Scientist: The target is a DUF4219 domain-containing protein from Mesangiospermae: MAAPVFTGENYQAWVVKMTAFLEGHDLWEAVENDYEVAPLPDNPTLNKIKYHKERITRKAKAKSCLYAAVSPTIFTRIMRCDSAKAIWDFLKDEYEGDEKIRGMKVLNLLREFERQQMKDSESVKEYSDRLVGIVEKIRILGTDLKDERLVQNILVSLLEKFEATIASLENTRDLADIKLAELLNAL

The starting minibinder is: SPEVKDFAEGIMMIAPWLSNDILQEVKEYIEATKPHFSPEDQEDLQSAIDTVEEVMAEQEANQ

Computed backbone of the complex, before any changes:
């Protein structure tokens, strides 16, 4: 059974599945506790040598499992962690937090993205750069916007700004408003 | 006007990234609004329509 993959969404469901996966592979202790492996004593028995090696190996396997259990985007954020516990705690701190607050941050950034309008003194390139900046903030929170959504939001922003220009053309707005609504529904 | 020119240039910039279904809707929107503008603004809007049509033709040829 393959490990569940965390893409940045639904952290609570992933944590339950991943904990069960680690428990089923006898790796959860290495993640949960980050136990220390005491140095071997002088003249250790064969059983002590075997136990020592197994505990070191479990810590390494747990780290490897967690690397495989995240999307490539999230991997770049955890790749410098020193232990499976450090990875686990990082993901918890970044994604468990108050789920409502994290979700509100993403929703606020999405609203900000969709409300962006090209400024009067701004070129299309400058506008596009601002939109890319917001996409990167959303990506840091573990949500990845497709290029299609970026382009569609640029289009919506252009249409909304153009509608403000049309507003001065009274008695001609009704057809334009109908066509705009049809266009926005097609998005 | 600078507002119409910026709109037309924006449409031309993003057109290659839009699907043909969306391009068709954009074309229809601009066609519906264009007659209400000055002849100079109509030229800018027509340039956007022409670009949308060129992109649609290129996407159909590459399917």
């Amino acid at each position: 059974m393959a490990a569940p993959v965390f893409t940045g969404e639904n952290y609570q469901a992933w944590v339950v599945k991943m904990t069960a996966f680690l428990e089923g592979h006898d790796l959860w202790e290495a993640v949960e506790n980050d136990y220390e492996v005491a140095p071997l004593p002088d003249n250790p028995t064969l059983n002590k040598i075997k136990y020592h090696k197994e505990r070191i190996t479990r810590k390494a396997k747990a780290k490897s499992c967690l690397y495989a259990a995240v999307s490539p985007t999230i991997f770049t954020r955890i790749m410098r962690c020193d232990s499976a516990k450090a990875i686990w705690d990082f993901l918890k701190d970044e994604y468990e937090g108050d789920e409502k607050i994290r979700g509100m941050k993403v929703l606020n950034l999405l609203r900000e993205f969709e409300r962006q309008q090209m400024k009067d003194s701004e070129s299309v390139k400058e506008y596009s750069d601002r939109l890319v900046g917001i996409v990167e903030k959303i990506r840091i929170l573990g949500t990845d916007l497709k290029d299609e959504r970026l382009v569609q939001n640029i289009l919506v922003s252009l249409l909304e700004k153009f509608e403000a220009t049309i507003a001065s053309l009274e008695n001609t707005r009704d057809l334009a408003d109908i066509k705009l609504a049809e266009l926005l529904n097609a998005l | 006007s600078p507002e119409v020119k910026d709109f037309a240039e924006g449409i031309m910039m993003i057109a290659p990234w839009l699907s043909n279904d969306i391009l068709q809707e954009v074309k229809e929107y601009i066609e519906a609004t264009k007659p209400h503008f000055s002849p100079e603004d109509q030229e800018d809007l027509q340039s956007a329509i022409d670009t949308v049509e060129e992109v649609m033709a290129e996407q159909e040829a590459n399917q």

Colleague: Every structure here, and every gain, loss or tie, is computed rather than measured.

Scientist: Is the binder combination p.Asp6Glu/p.Phe7Asn/p.Gly10Leu/p.Val26Phe a gain-of-affinity change?

Colleague: No, predicted affinity falls sharply. In the starting design, our baseline, Phe7 in helix 1 rests against target Leu158, Leu159 and Phe162, and Val26 in helix 2 against target Leu155 and Leu183. The variant cannot be placed reliably, and no single swap can take the blame.

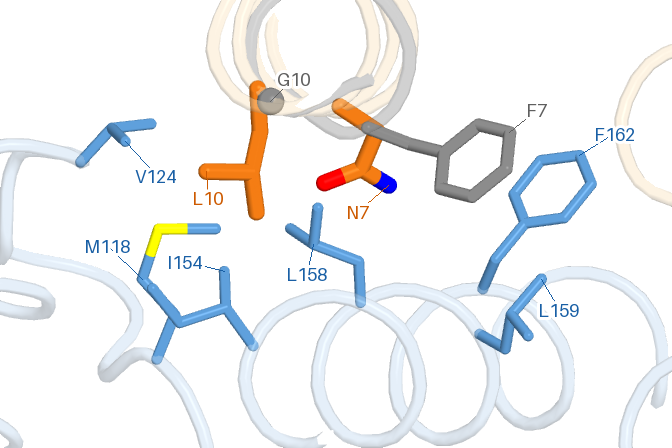
Swaps p.Phe7Asn/p.Gly10Leu are overlaid on the baseline pose near target Val124, Leu158 and Phe162, with old side chains gray, new ones orange and target residues blue. In every panel, a dashed line is a polar contact in that particular model; the text follows the consensus of the predictions, so the two can differ.

Scientist: Does p.Leu18Met give better affinity than the baseline has?

Colleague: No, predicted affinity is about equal, so leucine stays. It reaches from a binder loop to target Val151 and Leu155, which methionine only grazes, apparently at little cost.

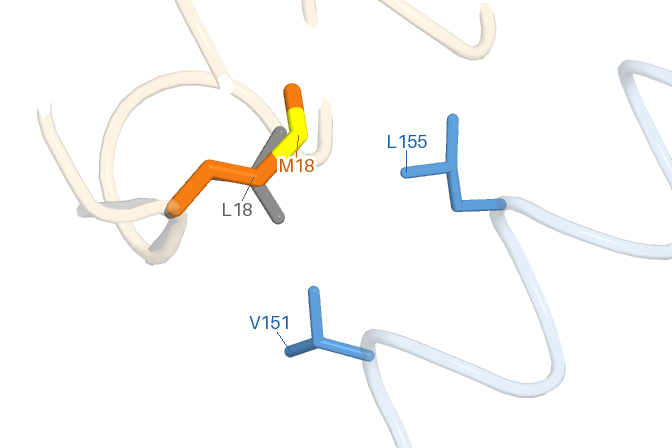
Swap p.Leu18Met is shown with target Val151 and Leu155.

Scientist: Rank p.Glu3Arg/p.Asp6Glu/p.Phe7Glu/p.Leu18Gly against the baseline: which binds more strongly?

Colleague: The baseline, by a wide predicted margin. The variant has no dependable bound structure. Putting a charge in Phe7's hydrophobic site and removing Leu18's side chain could both hurt, but this trial does not separate the swaps.

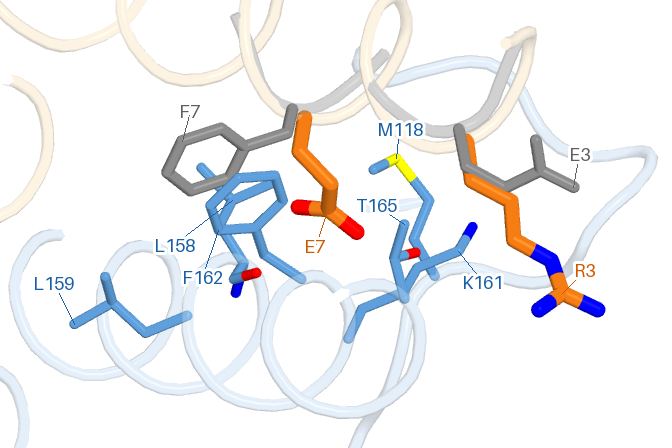
Swaps p.Glu3Arg/p.Phe7Glu are overlaid on the baseline pose near target Leu158, Phe162 and Thr165.

Scientist: What happens to binding with p.Phe7Asn alone?

Colleague: It is predicted to weaken, and the binder's placement becomes uncertain. Small, polar asparagine probably cannot cover target Leu158, Leu159 and Phe162 as the ring does.

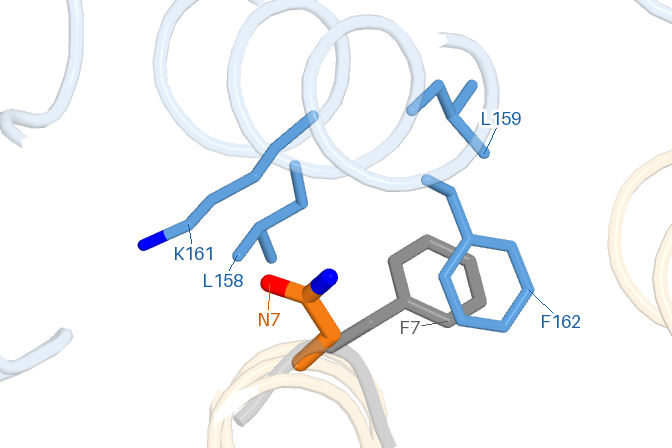
Swap p.Phe7Asn is shown with target Leu158, Leu159 and Phe162.

Scientist: Is p.Val4Phe a gain-of-affinity swap?

Colleague: No, computed affinity is essentially unchanged, so valine stays. From helix 1 it only brushes target Phe162 and Thr165, whereas phenylalanine lies against Phe162, Ile166 and Leu169. The contacts do not explain why that extra packing brings no benefit.

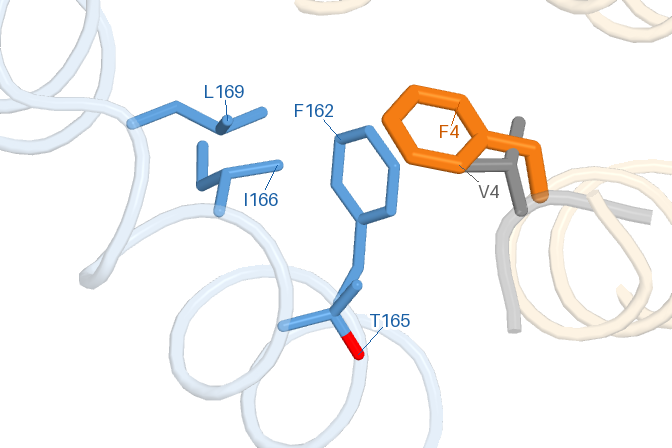
Swap p.Val4Phe is shown with target Phe162, Ile166 and Leu169.

Scientist: Does p.Phe7Met improve on the baseline's affinity?

Colleague: No, the prediction is about equal, and Phe7 stays. Methionine keeps target Leu158 and Phe162 while trading Leu159 for Lys161 and Thr165. A flexible hydrophobic chain seems an adequate substitute in this background.

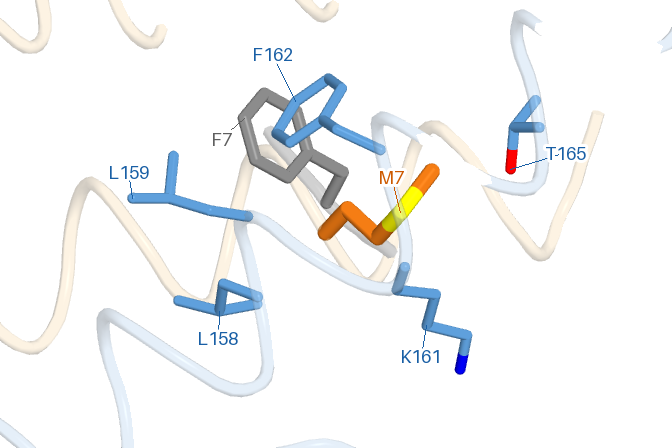
Swap p.Phe7Met is shown with target Leu158, Lys161, Phe162 and Thr165.

Scientist: Which binds more strongly, p.Val4Met or the baseline?

Colleague: Neither; they are modelled as equivalent, so the baseline stands. Methionine sits more snugly than valine against target Phe162 and Thr165, but again added bulk here earns nothing.

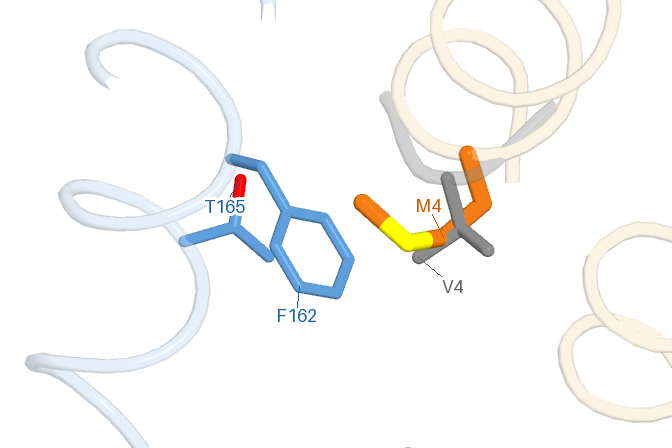
Swap p.Val4Met is shown with target Phe162 and Thr165.

Scientist: What happens if we go with p.Ile14Val/p.Phe37Met?

Colleague: Predicted binding improves, making this the baseline. In helix 1, Val14 keeps target Ile154 but gives up Val151 and Leu155. In the binder's loop, Met37 keeps target Leu169 and exchanges Phe162 for Ile166. Binder Glu3, Val4 and Glu28 also gain contacts, so the interface may settle differently, though neither swap can be credited alone.

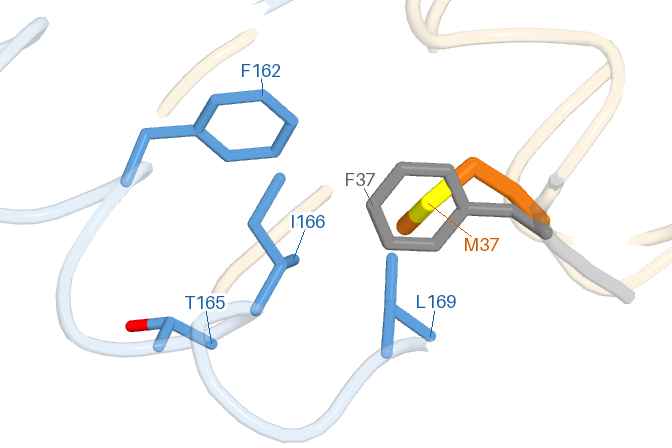
Swap p.Phe37Met is shown with target Phe162, Ile166 and Leu169.

Scientist: Does p.Thr33Ser count as a gain of affinity?

Colleague: No, expected affinity is unchanged, and threonine stays. Either residue reaches target Phe162 from helix 2, suggesting that threonine's methyl group matters little.

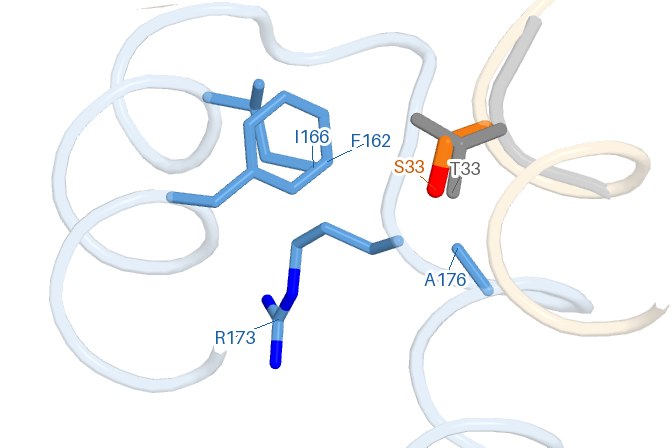
Swap p.Thr33Ser is shown with target Phe162, Ile166 and Ala176.

Scientist: Does p.Ile11Phe/p.Glu25Asp give better affinity than the baseline?

Colleague: No, much poorer predicted affinity. Phe11 in helix 1 presses on target Leu155, which isoleucine only skims. Asp25 in helix 2 keeps target Leu183 and escapes the like charge of Glu182. However, binder Asp6, Ile22 and Glu28 lose contact with target Ser123, Ala186 and Lys179, respectively, so the pair may disturb the wider fit.

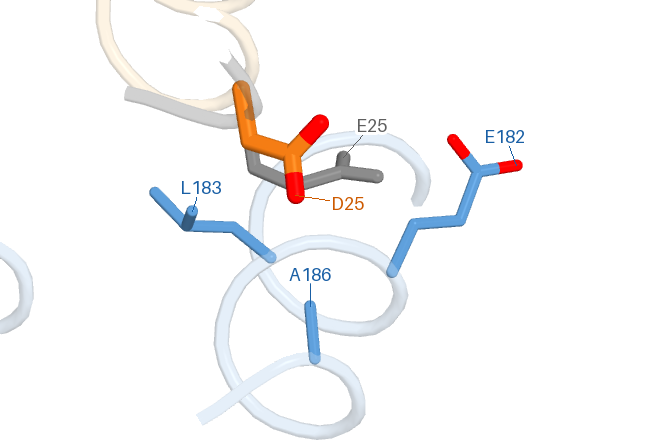
Swap p.Glu25Asp is shown with target Glu182, Leu183 and Ala186.

Scientist: How does p.Val14Trp/p.Leu18Trp/p.Ile22Phe/p.Glu25Phe rank against the baseline?

Colleague: The baseline is predicted to bind far more strongly. Its residues at these positions cover a mostly aliphatic target surface, including Ile154, Leu155, Leu183 and Leu187. So many large rings may overcrowd it, but there is no trustworthy pose to confirm that.

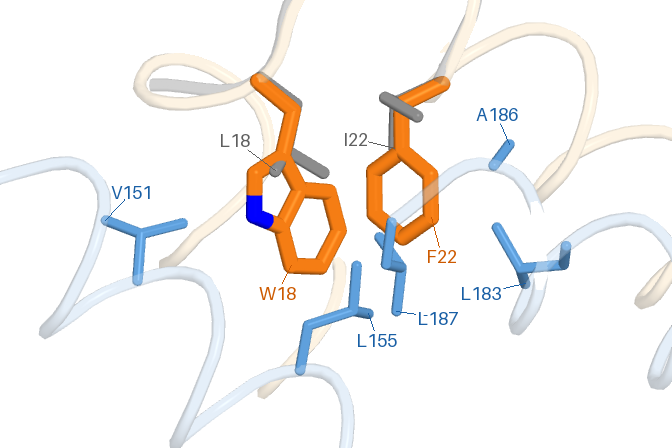
Swaps p.Leu18Trp/p.Ile22Phe are overlaid on the baseline pose near target Val151, Leu155, Ala186 and Leu187.

Scientist: What happens to binding with p.Trp17Ile?

Colleague: Modelled binding gets weaker. Both residues meet target Val151 from helix 1, but binder Asp6 loses its packing against target Ser123 and Val124 and its hydrogen bond to the Val124 backbone. The large ring may help seat the whole helix.

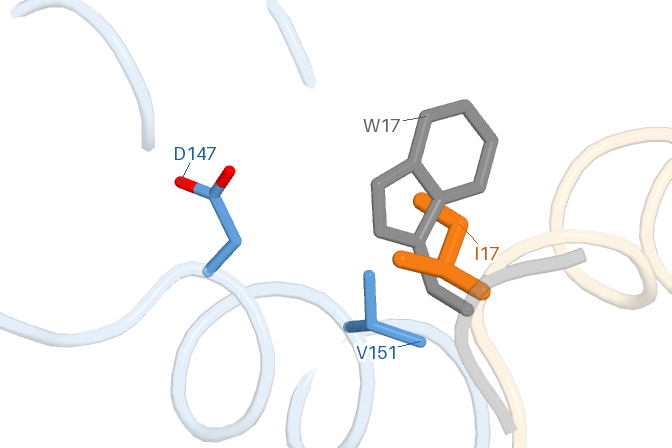
Swap p.Trp17Ile is shown with target Asp147 and Val151.

Scientist: Is p.Gly10Asn a gain-of-affinity swap?

Colleague: No, computed affinity drops steeply, and no convincing complex emerges. Gly10 in helix 1 lies just within reach of target Val124 and Leu158, probably leaving little room for a larger, polar residue.

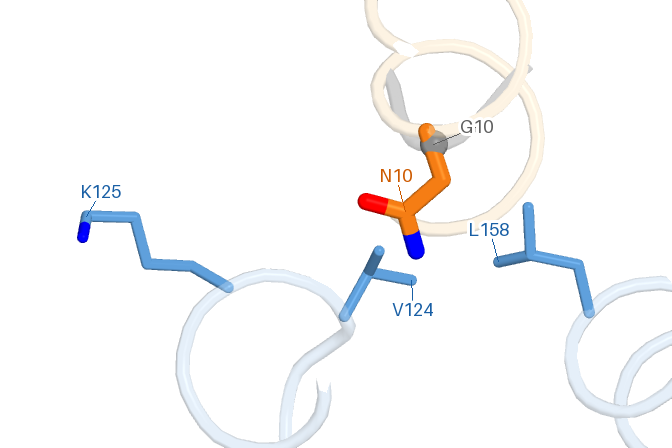
Swap p.Gly10Asn is overlaid on the baseline pose near target Val124, Lys125 and Leu158.

Scientist: Does p.Phe7Met give better affinity on the current baseline?

Colleague: No, predicted affinity is far poorer. Methionine again loses target Leu159, now without picking up Lys161 and Thr165, and binder Glu28 and Tyr29 lose contacts too. Its earlier tolerance apparently does not carry over to a binder with Val14 and Met37.

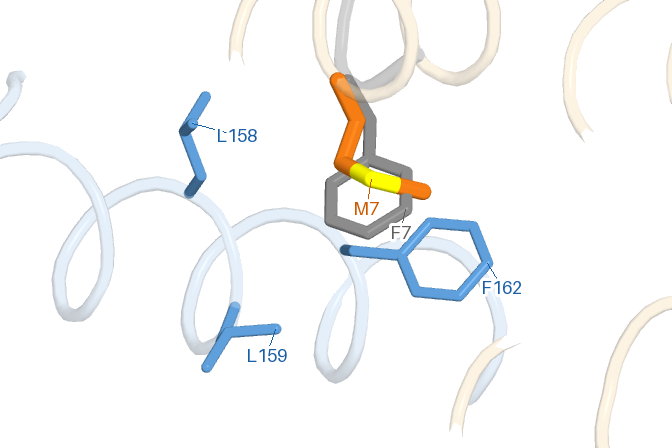
Swap p.Phe7Met is shown with target Leu158, Leu159 and Phe162.

Scientist: Rank p.Ala32Ile against the baseline: which is stronger?

Colleague: The variant is predicted to be stronger and becomes the baseline. Like alanine, Ile32 in helix 2 meets target Leu175 and Ala176, but it also reaches Lys179, plausibly burying more nonpolar surface. Binder Glu25 gains a salt bridge to that lysine while losing target Leu183.

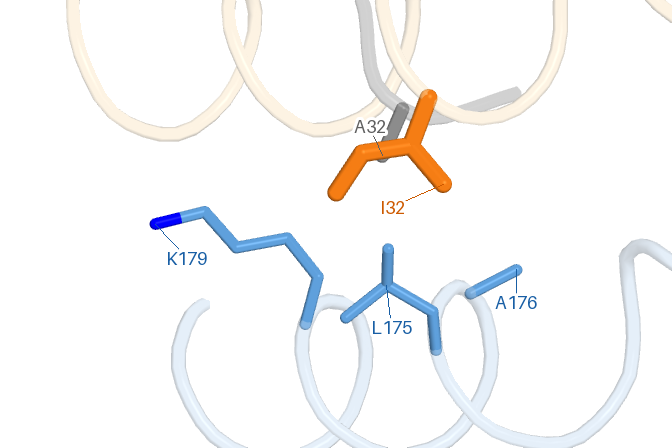
Swap p.Ala32Ile is shown with target Leu175, Ala176 and Lys179.

Scientist: What happens with p.Glu3Asp/p.Ser19Asn/p.Glu25Leu/p.Ser38Asp?

Colleague: Computed binding improves, and all four swaps join the baseline. Leu25 gives up the salt bridge to target Lys179, but removes a negative charge beside target Glu182 and nestles against Glu182 and Leu183. That is a plausible cause, though not an isolated one. Binder position 3 remains marginal, and loop positions 19 and 38 make no lasting contact before or after.

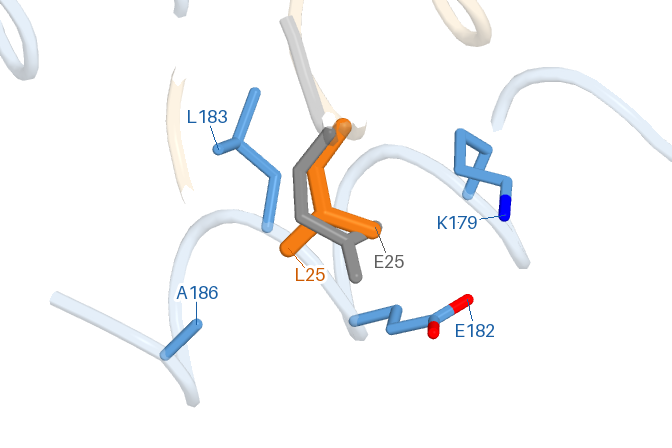
Swap p.Glu25Leu is shown with target Lys179, Glu182 and Leu183.

Scientist: Is p.Trp17His a gain-of-affinity swap?

Colleague: No, it reduces predicted affinity. Tryptophan spans target Asp147 and Val151, while histidine reaches only Val151. As with isoleucine, the smaller side chain seems insufficient.

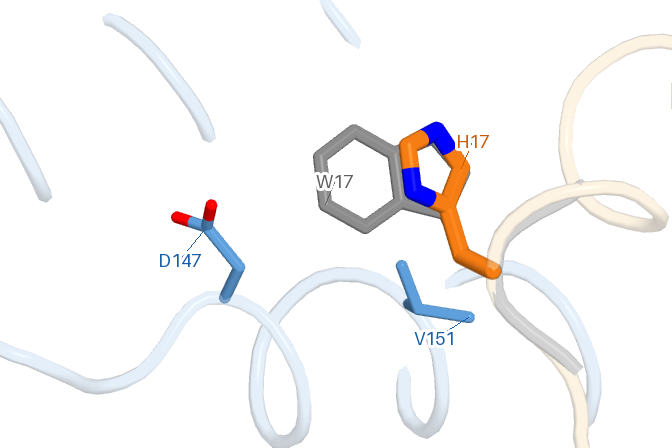
Swap p.Trp17His is shown with target Asp147 and Val151.

Scientist: Does p.Asp3Ala give better affinity than the baseline?

Colleague: No, modelled affinity is about equal, so aspartate stays. From helix 1 it grazes target Lys161 and Thr165, and alanine only Thr165, suggesting the charge contributes little.

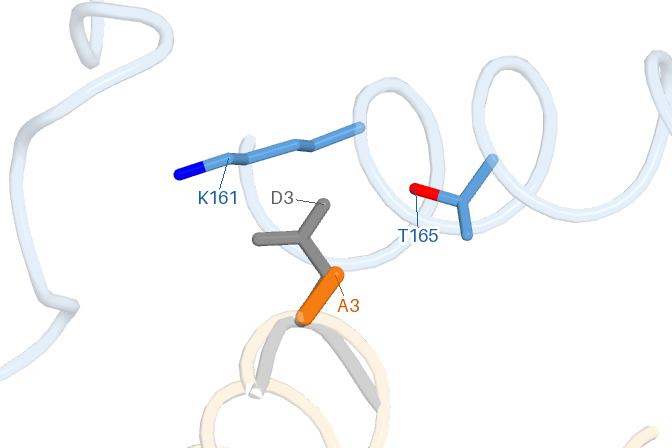
Swap p.Asp3Ala is shown with target Lys161 and Thr165.

Scientist: Which design is best overall?

Colleague: The one carrying p.Glu3Asp/p.Ile14Val/p.Ser19Asn/p.Glu25Leu/p.Ala32Ile/p.Phe37Met/p.Ser38Asp, which has a confidently modelled interface and is predicted to bind far better than the start: SPDVKDFAEGIMMVAPWLNNDILQLVKEYIEITKPHMDPEDQEDLQSAIDTVEEVMAEQEANQ

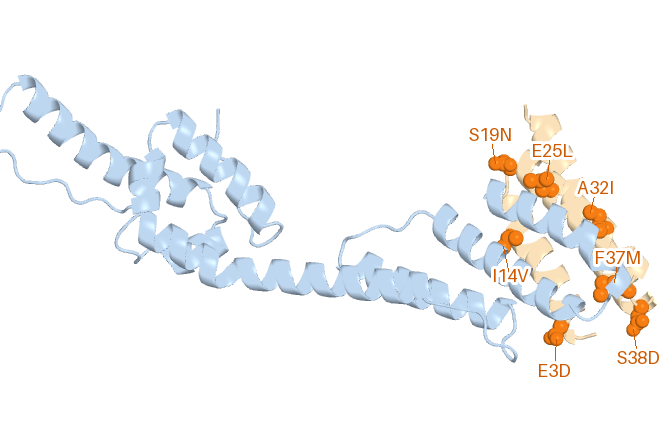
The final complex shows the target in pale blue and the binder in pale orange, with side chains changed from the start as orange spheres.

Scientist: What does this target want from a binder?

Colleague: The predictions favor a largely hydrophobic face with carefully sized side chains. On binder helix 1, that means Phe7 against target Leu158, Leu159 and Phe162, tiny Gly10 beside target Val124, and broad Trp17 over target Asp147 and Val151. On helix 2, they favor branched Ile32 against target Leu175, Ala176 and Lys179. Binder Tyr29 also packs widely, although no trial varies it. Nonpolar Val14, Leu25 and Met37 are favored as parts of combined swaps.

They disfavor polar residues at binder position 7, where even methionine is risky, as well as asparagine at 10, smaller residues at 17, and large aromatics at 14, 18, 22 and 25 together. Extra bulk at position 4 adds contact without improving predicted binding.